Designing a minibinder against a TNase-like domain

A tyrosine, set among acidic residues in a helix near the end of the chain, marks the site examined here. The target is a TNase-like domain-containing protein from a viral metagenome, and the binder is a 64-residue miniprotein with four strands and a helix. All structures and binding effects described here are computed, and none has been tested experimentally.

Target sequence: MSKEDFRQYGGSTPELSVNGVKTYGRLVDIYDGDTVKVVLNAFGSYYKFTIRLNGIDTCEIKSKDKVLQENGIKARDRLFEIITDKKVIAKNDIKNILDTEVYLVWVECCAKDKYGRVLANIYKNKDDVKSVSEILLEEKLAYKYEGKTKLSDDDIKDYLELELATRGSP

Starting binder: VERIRIGPDFEIAFMKSKRSGRWKGALYYLPPTEIVLEIVPRAKTRAITLRRLRRAVRREARRR

Predicted starting complex, target first:
Amino acid sequence: MSKEDFRQYGGSTPELSVNGVKTYGRLVDIYDGDTVKVVLNAFGSYYKFTIRLNGIDTCEIKSKDKVLQENGIKARDRLFEIITDKKVIAKNDIKNILDTEVYLVWVECCAKDKYGRVLANIYKNKDDVKSVSEILLEEKLAYKYEGKTKLSDDDIKDYLELELATRGSP
Amino acid sequence: VERIRIGPDFEIAFMKSKRSGRWKGALYYLPPTEIVLEIVPRAKTRAITLRRLRRAVRREARRR
């Protein structure tokens, strides 16, 4: 390896990225309703990526507000059920089952977010019309989020009050 | 709560929050299954809230 090998790779050399990659990957963990871990075959090997579901946000699973915490857990568990067709009985079920059995998901990678997480659309099957994000939105388990400031617990509570006034009891 | 239907697909709703004195609103996409496409959690005025919601409608209509 010599200086000559590097002459054509200056400052305009692209940064390492999975942006634009569309492939099956192995789902190996679900942290919450909008953040998962997927093993992709990229760059000649298998690597685990933390993936943020594009365009949505879910309630914090560690929220001090009991209702919001339960909504966040419900979104996480529903994501697991969508992919595996299994119910979550205990918290450890998610990681244990995903590590023991192989569940593939179709992943369409986008640019990183401001925190360096890979944004992606995830589908149970490649040819599905609806992504996991779209299913969670339709079930009112997620909220639209396009890179703006994350909604706080107070923001979500204000929204729930608006929804009650507008649509009646959820 | 003020509600404005925009064509067959969209409804915006907004109100002043008694808790904060600020304005809040949401954009609903109606068919076939209602989803919330945008939340404006705390805006200073009714006019700002409405402007943000109308901009969100235009953005979402172009995606459809």

The tyrosine is Y159; throughout, residues numbered above 64 belong to the target and the rest to the binder. Each candidate is made from the best design so far, the incumbent, and is compared with it. Mutations carry forward only when their candidate becomes the incumbent.

The first candidate is E11Y+R19N. In the starting binder, E11 on the second strand forms a salt bridge with R167, and loop residue R19 forms one with D158. The pair is predicted to reduce binding sharply, and the binder cannot be placed reliably on the target. Lost charge pairing is a plausible cause, though neither mutation can be singled out.

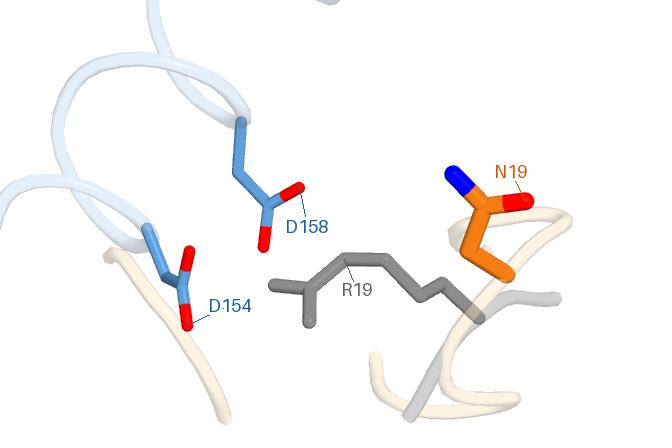
R19N beside target D154 and D158, with the old side chain in gray, the new one in orange and target residues in blue. These views use one predicted model apiece and draw its polar contacts as dashes; the text follows the consensus of the predictions, so the two can differ.

E60F replaces a glutamate on the binder's helix that sits near the similarly charged E146. This variant is expected to engage the target far less strongly than the incumbent does. No dependable binding arrangement emerges, so the contacts cannot explain why removing an apparent repulsion costs so much.

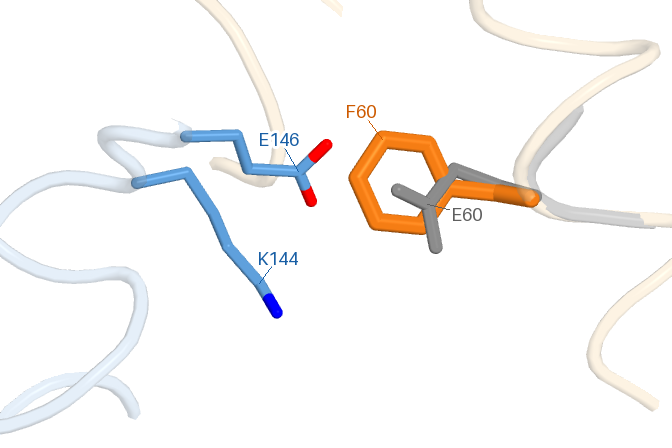
E60F, laid onto the earlier design's pose, with target K144 and E146.

R3Q+K24L alters the first and third strands. R3 rests against T166 and hydrogen-bonds to its backbone, close to the positive R167. K24 touches D158 and L162, hydrogen-bonds to the D158 backbone and pairs with E161. With these mutations, predicted affinity rises, and the candidate becomes the incumbent. Q3 still touches T166, while L24 lies against D155, D158, Y159 and L162. Nonpolar coverage of the helix and relief of repulsion near R167 may both help, but their shares cannot be separated.

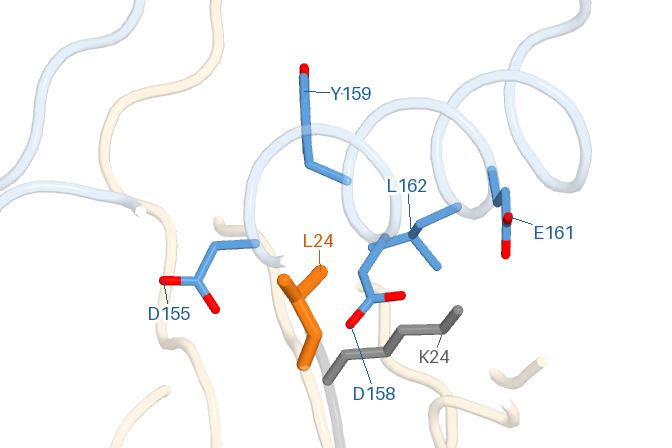
K24L with target D155, D158, Y159, E161 and L162.

A13R enlarges a second-strand alanine that touches L162. Its modeled effect on binding is detrimental. R13 reaches both L162 and T166, but Q3 leaves T166 and the salt bridge from E11 to R167 disappears. The long, positive side chain may be disturbing its neighbors.

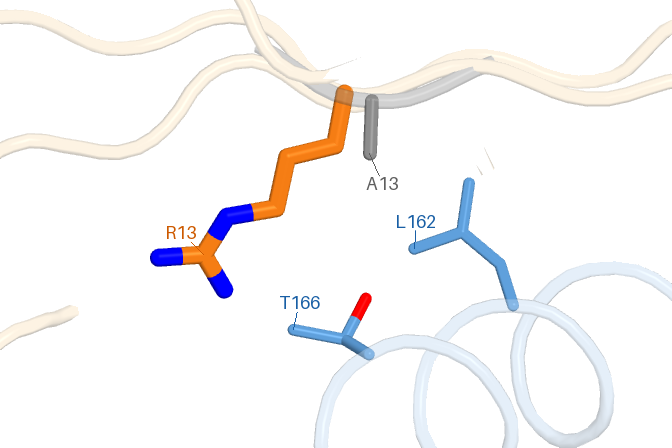
A13R with target L162 and T166.

R19E reverses the charge of a loop residue that now touches D154 and K157 and pairs with D158 and E161. It appears to have essentially no effect on predicted binding. E19 sits near the like-charged E161, but S17 and the K18 backbone gain hydrogen bonds to E161, as does S20 to D158. These may offset the lost salt bridges, and the incumbent stays.

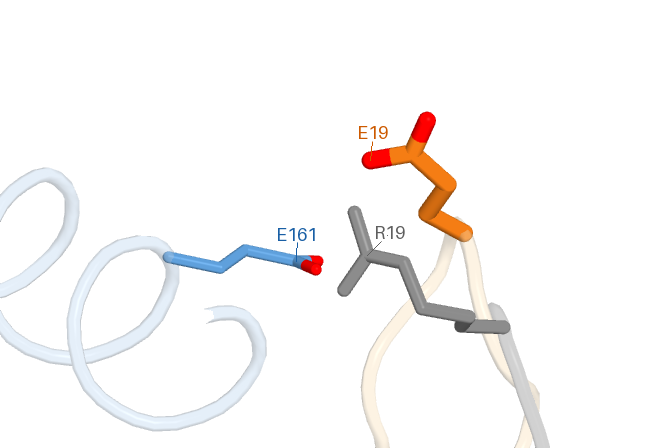
R19E near target E161, with the old binder laid onto the new pose.

M15R+I39W changes two hydrophobic residues. M15, on the second strand, touches D158, E161 and L162; I39, on the fourth, sits against Y143, L151 and Y159. In this binder, the pair reduces predicted binding. R15 keeps only L162, and W39 meets L151 and D155 but neither tyrosine. Tryptophan may be too bulky for the space, although R15 could also be responsible.

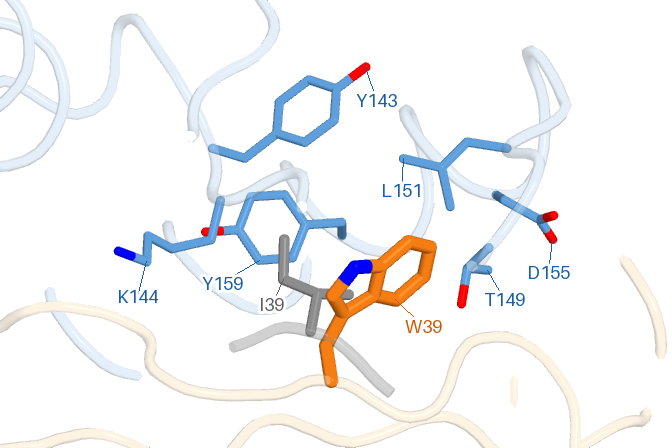
I39W with target residues including Y143, L151, D155 and Y159.

I35T alters a fourth-strand isoleucine that rests on E138. The variant is computed to engage the target less strongly than the incumbent does. T35 makes no lasting contact, and nearby T33 also loses E138. The smaller, more polar threonine probably cannot cover the glutamate's carbon atoms as isoleucine does.

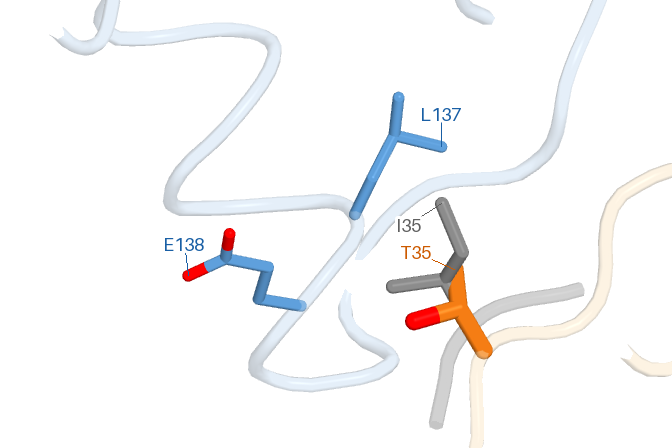
I35T with target L137 and E138.

E34L+E38A removes two glutamates. Loop residue E34 pairs with K140 and R167 and lies along the arginine, whereas E38 on the fourth strand has no consistent partner in the incumbent. With these mutations, expected affinity falls. L34 still touches R167 but cannot pair with its charge, and A38 only grazes K144. The lost salt bridges are the likelier cause, though this pair does not isolate them.

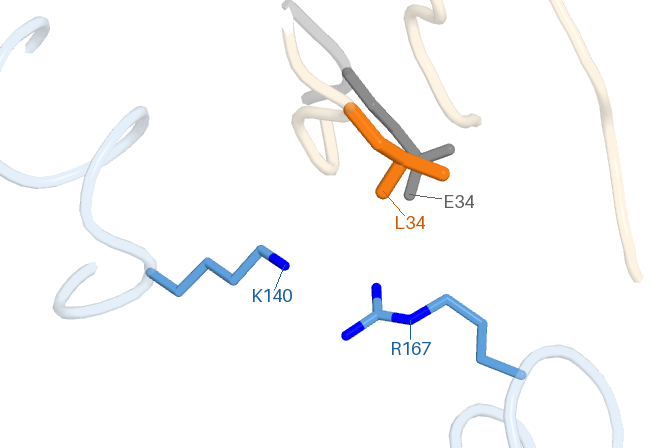
E34L with target K140 and R167.

E11L+E60R replaces E11, which pairs with R167, and E60, which currently has no regular contact with the target. The predicted effect on binding is detrimental. Neither new side chain finds a partner, Y28 loses R167, and R63 loses its salt bridge to E146. This fits a need for negative charge near R167, but R60 may contribute too.

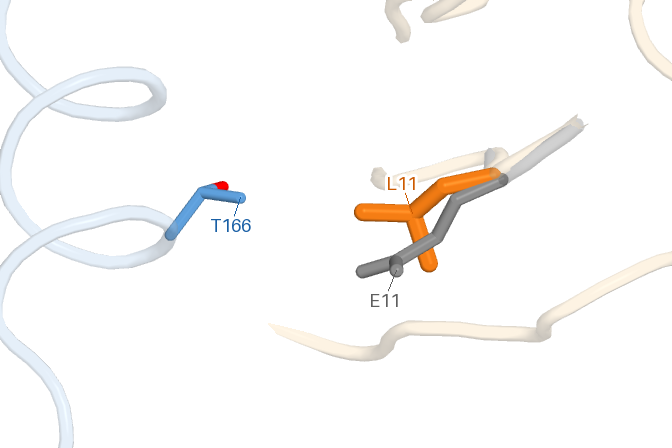
E11L near target T166, with the old binder laid onto the new pose.

E38V puts a strand-favoring valine in place of the unpartnered fourth-strand glutamate. It appears to leave modeled binding about the same and is not kept. V38 touches Y145 and E146, and the I39 backbone hydrogen-bonds to the backbones of K144 and E146. Losing the salt bridges from E34 to K140 and from R63 to E146 may cancel those gains.

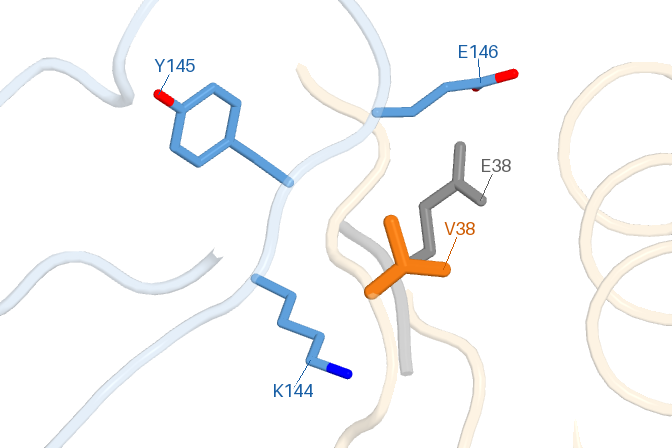
E38V with target K144, Y145 and E146.

E34N changes only the loop glutamate that pairs with K140 and R167. In this binder, it is predicted to reduce binding. N34 still touches R167 and makes a backbone hydrogen bond with K140, but the salt bridges are gone. Taken with the leucine variant, this suggests that the negative charge matters here.

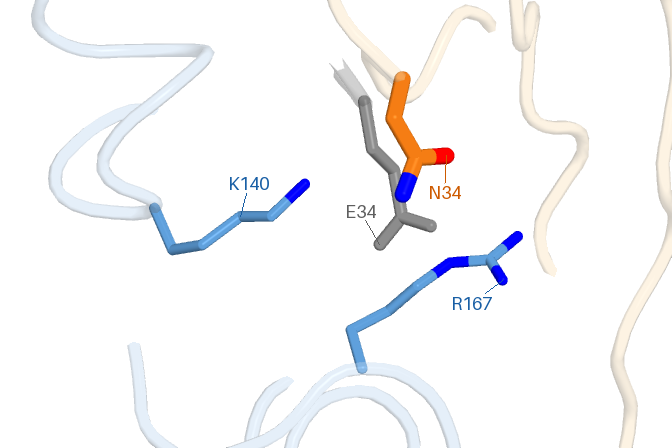
E34N with target K140 and R167.

L30Q replaces a loop leucine that only brushes R167. The variant is expected to engage the target less strongly than the incumbent does. Q30 makes no sustained contact, and E34 loses K140. The contacts do not explain this well, since E38V gives up the same salt bridge at no net cost.

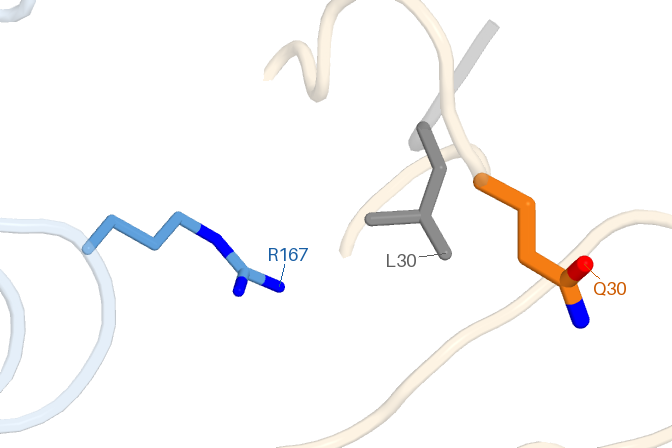
L30Q with target R167.

E38P returns to the fourth-strand glutamate that lacks a consistent partner. With this mutation, predicted affinity falls steeply, and the binder's placement becomes uncertain. Proline has no backbone NH and fits poorly within a sheet. Because valine is tolerated here, distortion of the strand carrying I39 is a likelier cause than loss of charge.

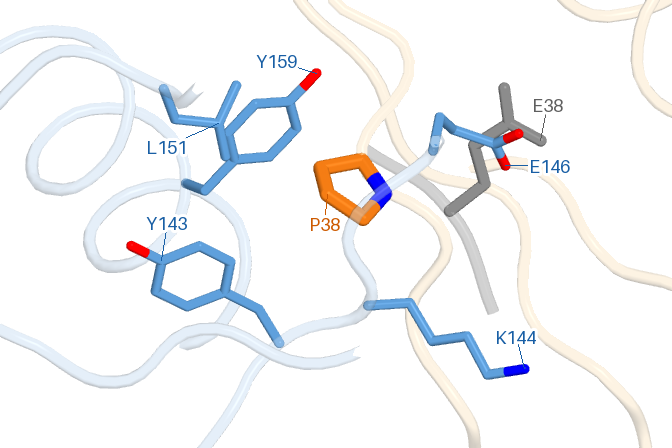
E38P with target Y143, K144, E146, L151 and Y159.

Q3T shortens the first-strand residue that rests against T166. Its computed effect on binding is roughly neutral, so Q3 stays. T3 keeps the contact, and V1 also reaches T166. Either uncharged polar side chain seems able to serve here.

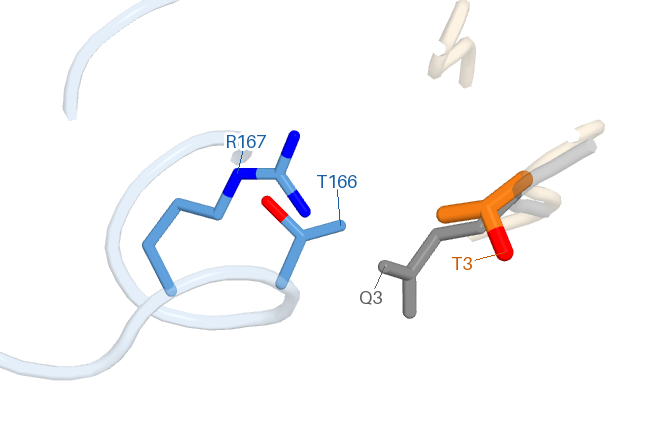
Q3T with target T166 and R167.

L24I swaps the leucine against D155, D158, Y159 and L162 for its isomer. It appears to improve binding in the model, and the candidate becomes the incumbent. I24 gives up D155 but keeps the others, while S17 and the K18 backbone gain hydrogen bonds to E161, and R19 gains one to the D154 backbone. Those E161 bonds also occur in candidates that do not improve, so a better explanation may be that isoleucine, branched close to the backbone, steadies the strand.

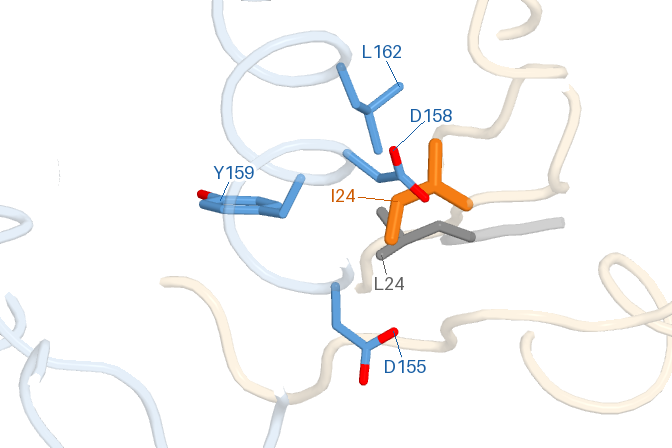
L24I with target D155, D158, Y159 and L162.

T33P changes a loop threonine that touches E138. In this binder, it boosts predicted binding and is carried forward in a new incumbent. P33 still touches E138, and E34 loses K140, so added contacts do not account for the gain. Proline restricts the backbone and may hold this loop in a shape that suits the target.

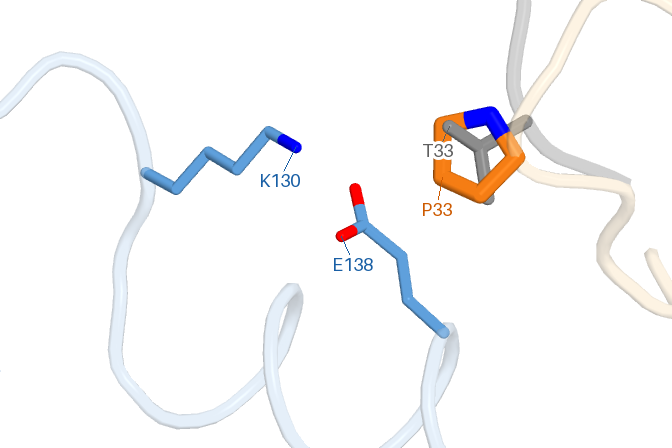
T33P with target K130 and E138.

I39R+P41V alters the fourth strand, where I39 meets Y143, L151 and Y159, and P41 meets L151 and D155. The variant is predicted to engage the target far less strongly than the incumbent does. R39 only hydrogen-bonds to the K144 backbone, and V41 has no stable contact. I24 and A26 also lose Y159, and I35 loses E138. A charge in this hydrophobic patch may lift the sheet away, though removing the proline could share the blame.

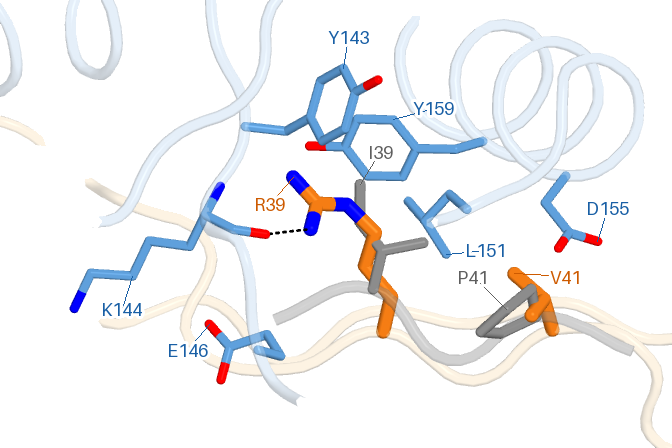
I39R+P41V with target residues including Y143, K144, L151, D155 and Y159.

R22N replaces a third-strand arginine that forms a salt bridge with D158. With it, modeled affinity stays about where it was, and the incumbent is unchanged. N22 makes only glancing contact with D158. The bridge may be dispensable because neighboring binder residues also engage that aspartate.

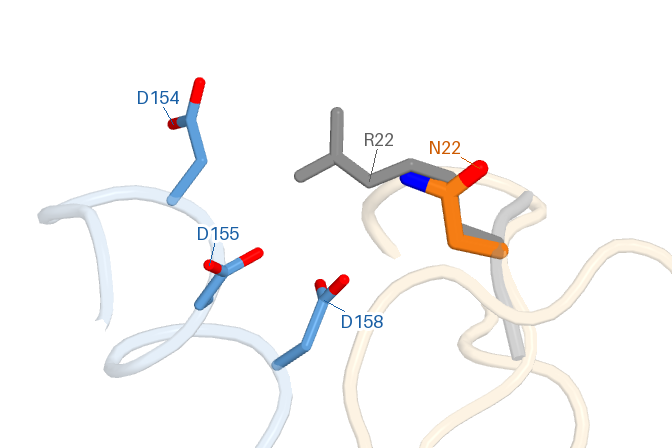
R22N with target D154, D155 and D158.

R19D changes the loop arginine, which now pairs with D154 and D158, lies against K157, and makes backbone-mediated hydrogen bonds with D154 and E161. The predicted effect on binding is detrimental. D19 is left near the negative E161, S17 loses its hydrogen bond to D158, and R63 loses E146. Charge reversal alone is an incomplete explanation, since R19E is neutral in an earlier incumbent. Here the loop gains no compensating hydrogen bonds, which may make the difference.

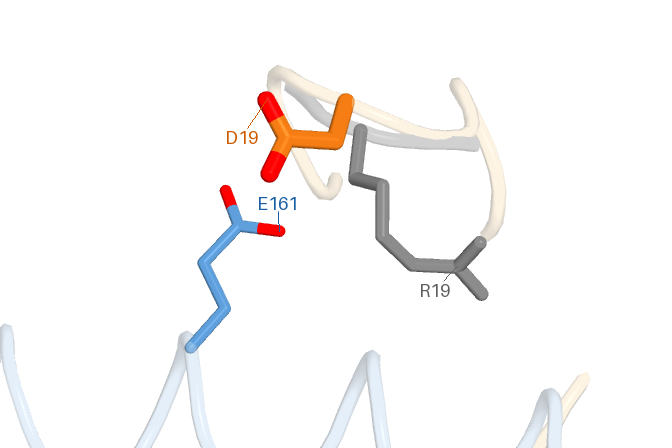
R19D near target E161, with the old binder laid onto the new pose.

The best design overall carries R3Q+K24I+T33P relative to the start. It is predicted to bind far better than the starting binder, and its interface is modeled with confidence.

Final binder: VEQIRIGPDFEIAFMKSKRSGRWIGALYYLPPPEIVLEIVPRAKTRAITLRRLRRAVRREARRR

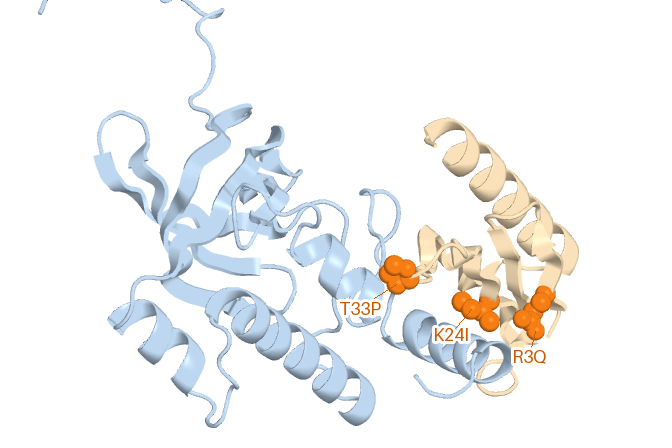
The final complex, with the target in pale blue, the binder in pale orange and side chains that differ from the start as orange spheres.

The predictions favor a binder that covers the target's Y143, L151, Y159 and L162 with small or medium nonpolar side chains. I24 and I39 are central, supported by M15, A26, V36 and P41, and isoleucine is preferred to leucine at position 24. Around this core, they favor glutamate at 34 and probably 11 to meet R167, an uncharged residue at 3 beside T166, and P33 and I35 against E138. Leucine also fares better than glutamine at 30. Polar residues from 17 to 22 suit the acidic D154, D158 and E161, with some freedom where other hydrogen bonds compensate.

The predictions disfavor proline at strand position 38, arginine at 13, aspartate at 19, threonine at 35 and, for unclear reasons, phenylalanine at 60. Bulky or charged replacements at 15 and 39 also look unfavorable, although that evidence comes only from paired mutations.